Interviewer: The target is the CI repressor from Alphaproteobacteria. Its site is an exposed strand with neighboring loops and helices.

Target: MTSDEFSSAAIALLRSAVGWQTAISKTLAVESRTVRRWLKDNETPPWVDARLAELIGAREISPWPRDEWLIGDSVAEDGRAREYIVHLMPPRFVARIVSLDENGLPDASEQPADVLSGVVYGANSETVLCEIDWIDEVPAGQMTALLEAACDAIDRA

Starting minibinder: MKRRKRIRYETFYFRNPKNPDTALEVLKAFNLLAKKMGRDARVRFEVDIEDKEIIITIEDEDD

A model of the two together, with the target as the first chain:
């Protein structure tokens, strides 16, 4: 695993980022300096990959419900902020959220012409999803229902 | 003449995850998305426990 993959898996297993390097070293029965070396080298031995997968698989099911939807913001280099929704269960996707004004037009701060030129799905007169990027294949006939569910998730936020 | 290093990045802030395992699921999703777009991009993540945020940064790897 890369160091990013390793730290992600370790924090997920421990359910805490605090002191995770010391905690994971104890879990794997290695010294803390060995963990730091793996992070520096950007690679773990293959036995670490297998051991983490085993430990994660043996863990009880999380008592928290899965996060099916997340809403967030992005900030690009040009300082423009955009809103997004992510579906974390197959079929996974990312879509941009654009609010419409009372005339049915995007806010000027959100308007490049591409907001209105791509695939657009409107749940109501105030919100559209655009720039939809699918991660998984969408089963035939399920796209509309899925985008409606995304809009319901946005309304509940 | 030539720019020796060009960094293009976008940072995403996903708020209020309820499940502590969600950071890994977001990282997986964004890595797959970057691959599908044909981007030679590095995806990094960070978890801010105090503010309950997942922070994803996508960077182009072309120097």
């Amino acid at each position: 695993m890369t160091s990013d993959e390793f730290s992600s898996a370790a924090i997920a297993l421990l359910r805490s980022a605090v002191g995770w390097q010391t905690a994971i070293s104890k879990t794997l029965a290695v010294e803390s300096r060995t963990v730091r070396r793996w992070l520096k080298d950007n690679e773990t031995p293959p036995w670490v990959d297998a051991r983490l997968a085993e430990l994660i698989g043996a863990r009880e099911i999380s008592p928290w419900p899965r996060d099916e939807w997340l809403i967030g913001d992005s900030v690009a280099e040009d300082g423009r902020a955009r809103e997004y929704i992510v579906h974390l269960m197959p079929p996974r996707f990312v879509a941009r959220i654009v609010s419409l004004d009372e005339n049915g037009l995007p806010d000027a701060s959100e308007q490049p012409a591409d907001v209105l030129s791509g695939v657009v799905y409107g749940a109501n007169s105030e919100t559209v999803l655009c720039e939809i990027d699918w991660i998984d294949e969408v089963p035939a006939g399920q796209m509309t229902a899925l985008l409606e569910a995304a809009c319901d998730a946005i309304d509940r936020a | 003449m030539k720019r020796r290093k060009r960094i293009r990045y976008e940072t995403f802030y996903f708020r209020n995850p309820k499940n502590p395992d969600t950071a890994l699921e977001v990282l997986k999703a964004f890595n797959l998305l970057a691959k599908k777009m044909g981007r030679d991009a590095r995806v990094r993540f960070e978890v801010d426990i105090e503010d309950k945020e997942i922070i994803i940064t996508i960077e182009d790897e072309d120097d």

How do they meet?

Designer: Binder T11, Y13 and R15 pair backbones with target V75, D73 and I71, while a binder helix lies alongside. All structures and outcomes here are computed, not measured. Throughout, replaced residues are the binder's and their partners the target's.

Interviewer: Take I7A+R15M+F30Q+V43A. R15 pairs with I71, helix residue F30 rests on V86 and V94, and the others make glancing contact.

Designer: The predicted effect is strongly negative. M15 keeps the pairing, but Q30 loses contact. Polar glutamine probably suits that valine patch poorly.

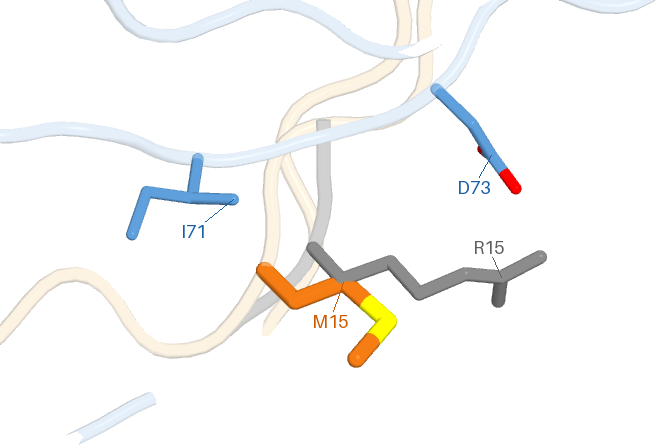
R15M near target I71 and D73, with the old side chain gray, the new orange and the target blue. Here and below, any dashes link polar atoms that lie close in one sampled model; the text goes by what most predictions agree on, which may be fewer bonds.

Interviewer: And F12Q+D21N+F30L+R44L? Strand residue F12 covers S74 and Y84, and helix residue D21 salt-bridges R59.

Designer: It underperforms badly in silico, with no reliable pose. Losing both aromatic rings may remove important packing.

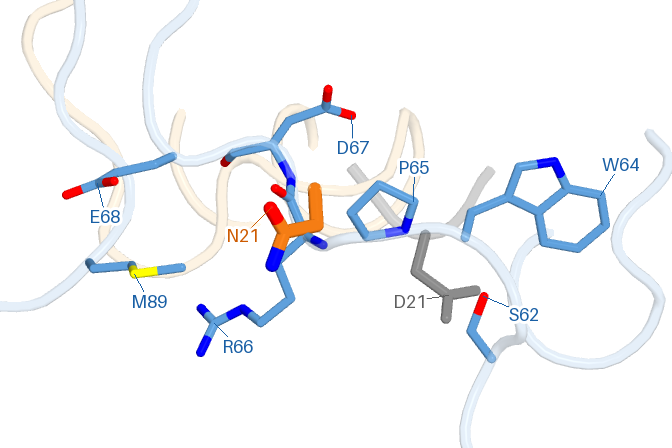
D21N overlaid on the parent pose, near target W64 and R66.

Interviewer: What about Y9K+N19S? Y9 meets E77 from the strand, and loop residue N19 hydrogen-bonds W64, P65 and D67.

Designer: This mutant is favored by the calculation and becomes the parent sequence. K9 adds backbone pairing with E77, while S19 keeps only the D67 bond. Longer strand pairing may help, though neither replacement is isolated.

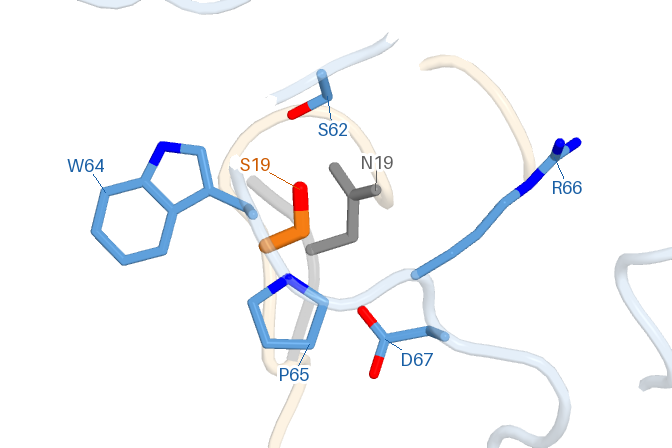
N19S near target W64, P65 and D67.

Interviewer: E10Y+F12K+F14M+E25Y? In the strand, E10 and F12 contact S74, and F14 covers L70 through G72 and V86. Helix residue E25 salt-bridges R66.

Designer: The calculation heavily disfavors it and finds no dependable pose. Disrupted strand packing is a plausible cause.

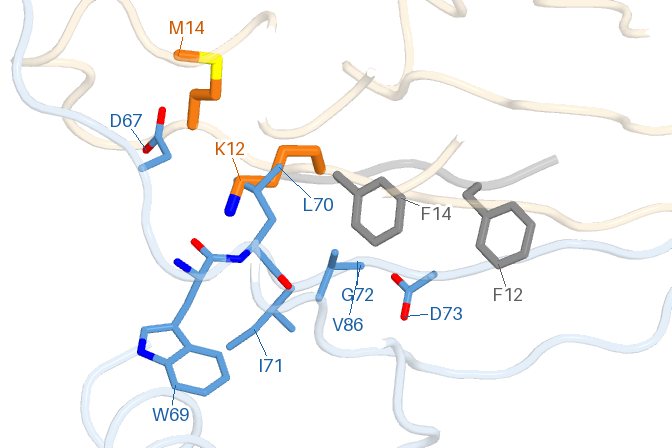
F14M and F12K overlaid on the parent pose, near target L70, G72 and V86.

Interviewer: I7V+D21E? Loop residue I7 touches A76, and D21 now bridges target R15 and R59.

Designer: The predicted effect is about neutral, so the parent sequence stays. V7 still touches A76, while E21 only grazes S62, suggesting those salt bridges are dispensable here.

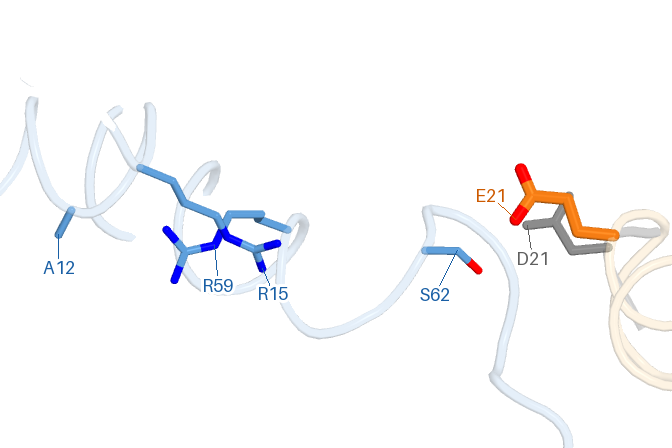
D21E near target R15, R59 and S62.

Interviewer: F12M+L24H+K36F+V43F? On the helix, L24 touches I56 and K36 hydrogen-bonds the W134 backbone.

Designer: This mutant greatly underperforms in silico. M12 retains S74 and Y84, H24 turns to hydrogen-bond S8, and F36 trades the W134 bond for I135 packing. Either lost helix contact could matter.

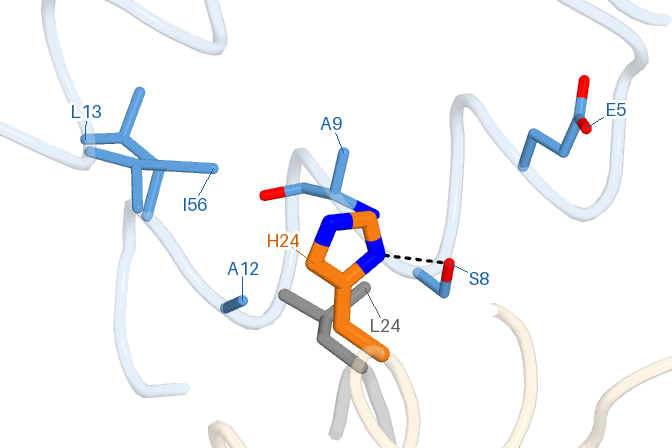
L24H near target S8, A12 and I56.

Interviewer: R15H+S19Y+D21W+K28E? Binder R15 bridges D73 and E83, S19 bonds D67, D21 holds its arginines, and K28 faces like-charged R92.

Designer: It is strongly disfavored by the calculation. E28 gains a salt bridge to R92, but the pose shifts, and H15 and K9 lose their backbone pairing. The loosened strand probably outweighs that gain.

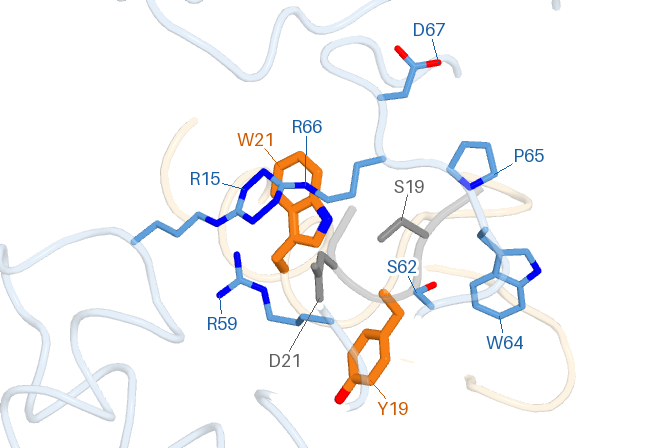
D21W and S19Y near target R59, W64 and R66.

Interviewer: R6N+K18Y+D21N+E25V? R6 has no steady partner, loop residue K18 contacts D67, and both acids meet arginines.

Designer: The predicted effect is sharply negative, and no trustworthy pose emerges. Neutralizing both acids may suit this arginine-rich patch poorly.

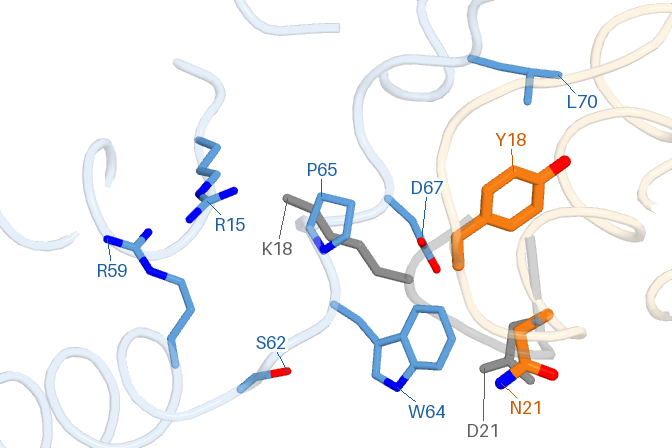
D21N and K18Y overlaid on the parent pose, near target R15, R59 and D67.

Interviewer: R8K+L24Y+E25D+R44Y? The old residues contact E77, I56, R66 and E5, respectively.

Designer: It outperforms in silico and becomes the parent sequence. Y24 stays on I56, and D25 keeps the R66 bridge while adding L88 contact. K8 and Y44 only brush the target. A snugger helix may explain the gain, but no single replacement can be credited.

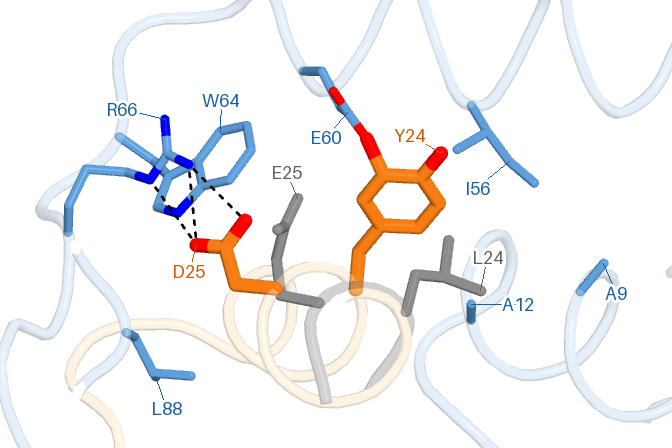
L24Y and E25D near target I56, R66 and L88.

Interviewer: P17I+D21E? Loop residue P17 skims D67 and L70, and D21 bridges target R15 and R59.

Designer: The calculation strongly disfavors it. I17 rests on L70 and E21 keeps both bridges, but binder R15 loses its I71 pairing. Since D21E is tolerated earlier, losing proline's rigidity is the likelier cause.

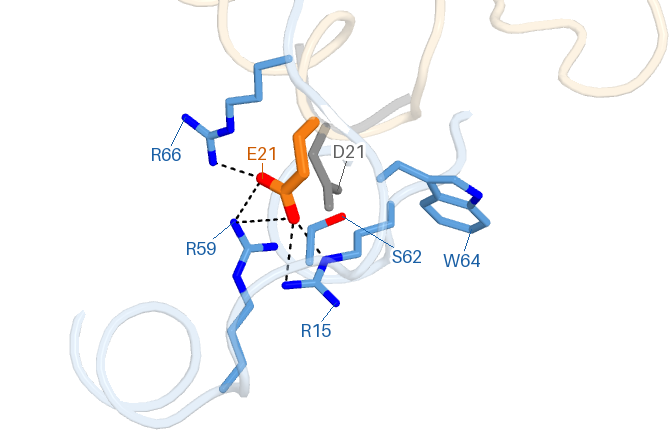
D21E near target R15 and R59.

Interviewer: I7V+K9S+E10I+F14M? I7 touches A76 and D78, K9 pairs with E77, E10 hydrogen-bonds S74, and F14 covers the L70 patch.

Designer: It underperforms by a wide margin in silico. M14 keeps the same partners, but S9 and I10 lose their hydrogen bonds, which may fray the strand's end.

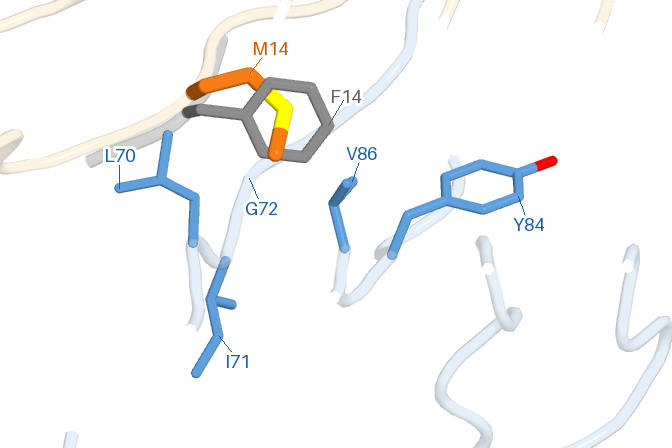
F14M near target L70, I71 and V86.

Interviewer: N16D+Y44R? Loop residue N16 lightly touches D67, and Y44, on the second strand, grazes S8.

Designer: The predicted effect is severely negative, leaving the pose uncertain. R44 restores a starting residue, so suspicion falls on D16, whose charge might repel D67.

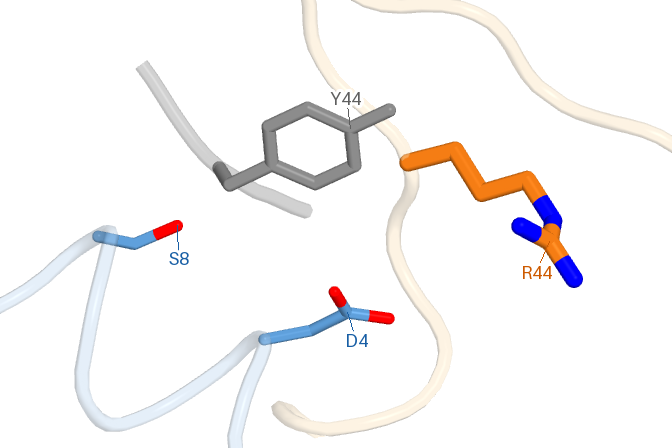
Y44R overlaid on the parent pose, near target D4 and S8.

Interviewer: F12L+K18L? F12 covers S74 and Y84, while K18 hydrogen-bonds R66 and D67.

Designer: This mutant is disfavored by the calculation. The pose shifts, L12 misses Y84, and L18 touches D67 and L70 without those bonds. Leucine may lack the reach for either job.

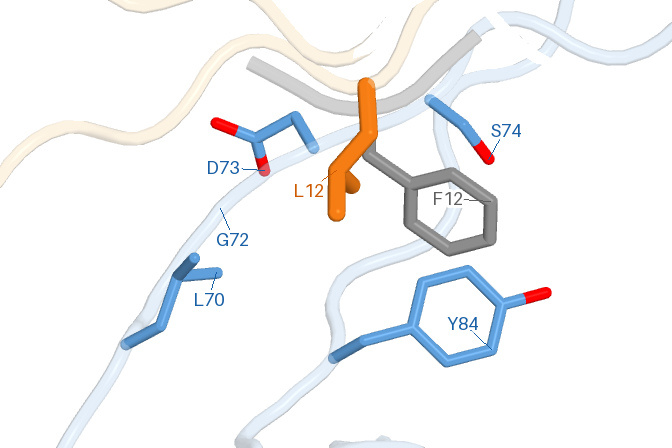
F12L near target S74 and Y84.

Interviewer: F30L+L32M? These helix residues sit against V94 and I135, respectively.

Designer: In silico, it underperforms. L30 hardly reaches V94, and M32 moves to R92, probably thinning the hydrophobic packing.

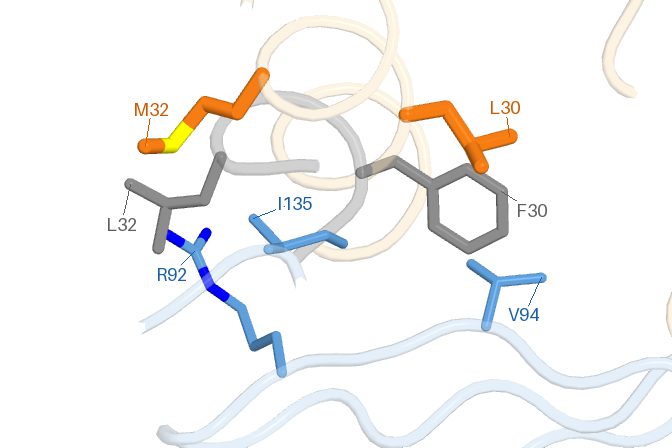
L32M and F30L near target R92, V94 and I135.

Interviewer: I7V+Y24E? I7 touches A76 and D78, and Y24 leans on I56.

Designer: The predicted effect is negative. V7 keeps A76, but E24 finds no stable partner and the pose shifts. With I7V tolerated earlier, a charge facing nonpolar I56 seems the likelier problem.

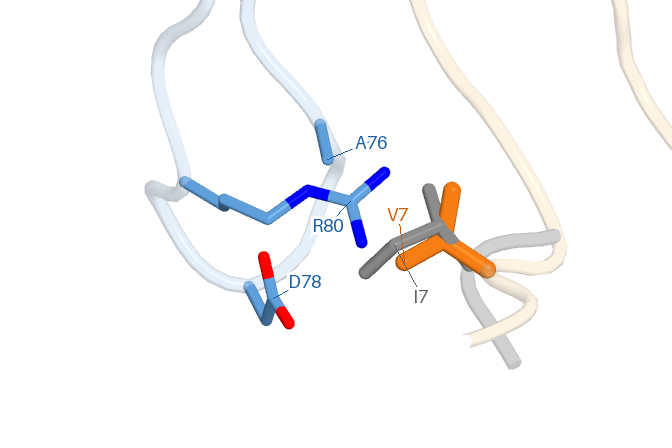
I7V near target A76 and D78, with the old binder overlaid on the new pose.

Interviewer: F14M+A29M+L32W+Y44H? F14 covers the L70 patch, L32 meets I135, and A29 and Y44 make marginal contact.

Designer: The calculation disfavors it. M14 and W32 keep their partners, M29 reaches V86, L88 and nearby residues, and H44 hydrogen-bonds D4. These contacts don't explain the decline.

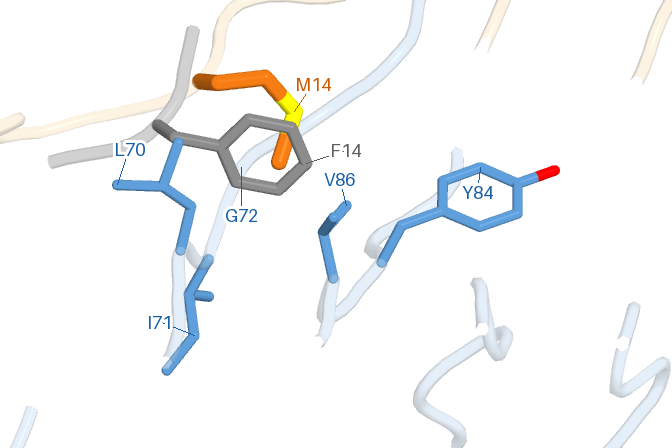
F14M near target L70, G72 and V86.

Interviewer: K8R+E10R+R15A+K18R? K8 brushes E77, E10 bonds S74, binder R15 holds I71, D73 and E83, and K18 grips P65 through D67.

Designer: It underperforms severely in silico. R18 gains a D67 salt bridge and R10 bonds Y84, but A15 loses its pairing and bridges, and K9 unpairs from E77. Weakening both strand ends probably dominates.

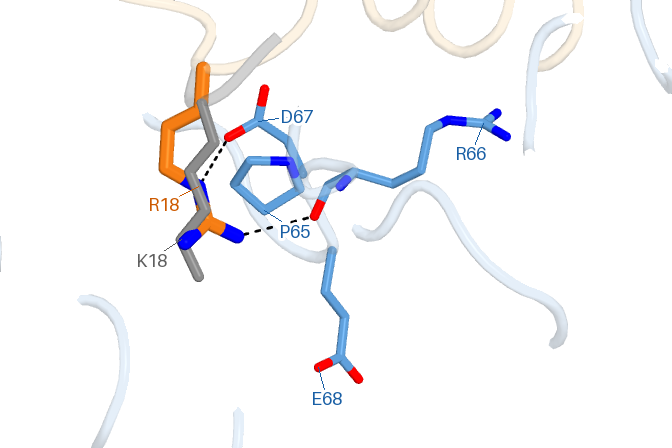
K18R near target R66 and D67.

Interviewer: Which design is best overall?

Designer: The one carrying Y9K+N19S and R8K+L24Y+E25D+R44Y. It far outperforms the start in silico, with a confidently predicted interface.

Final sequence: MKRRKRIKKETFYFRNPKSPDTAYDVLKAFNLLAKKMGRDARVYFEVDIEDKEIIITIEDEDD

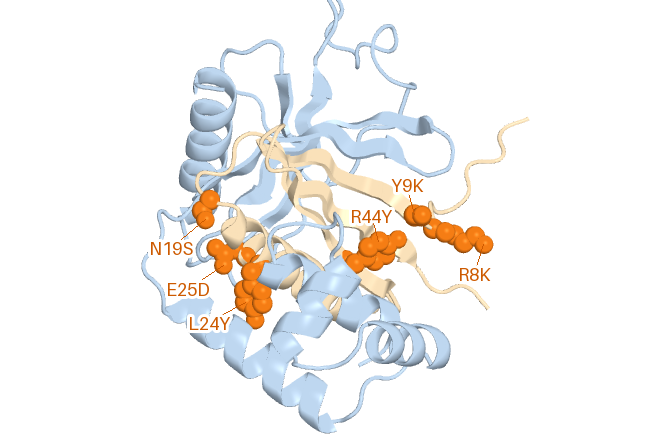
The final complex, with the target pale blue, the binder pale orange and side chains that differ from the start as orange spheres.

Interviewer: What does this target want from a binder?

Designer: The predictions favor a strand paired along its length, with binder positions 9, 11, 13 and 15 against target E77, V75, D73 and I71. On that strand they favor E10 bonding target S74, aromatic F12 and F14 over target Y84 and L70, and arginine at 15 beside target D73 and E83. In the following loop, they favor keeping P17 and K18.

On the binder helix, they favor acids at 21 and 25 facing target arginines, though the bridges at 21 seem negotiable. Tyrosine at 24 suits target I56, hydrophobic F30, L32 and L33 cover target V94 and I135, and K36 bonds the backbone of target W134.

They disfavor mutants that unpair the strand, give up its aromatic rings, shrink binder F30, or put acids at binder 16 or 24, and extra contacts elsewhere don't compensate. Because the replacements come in groups, each positional preference remains an inference.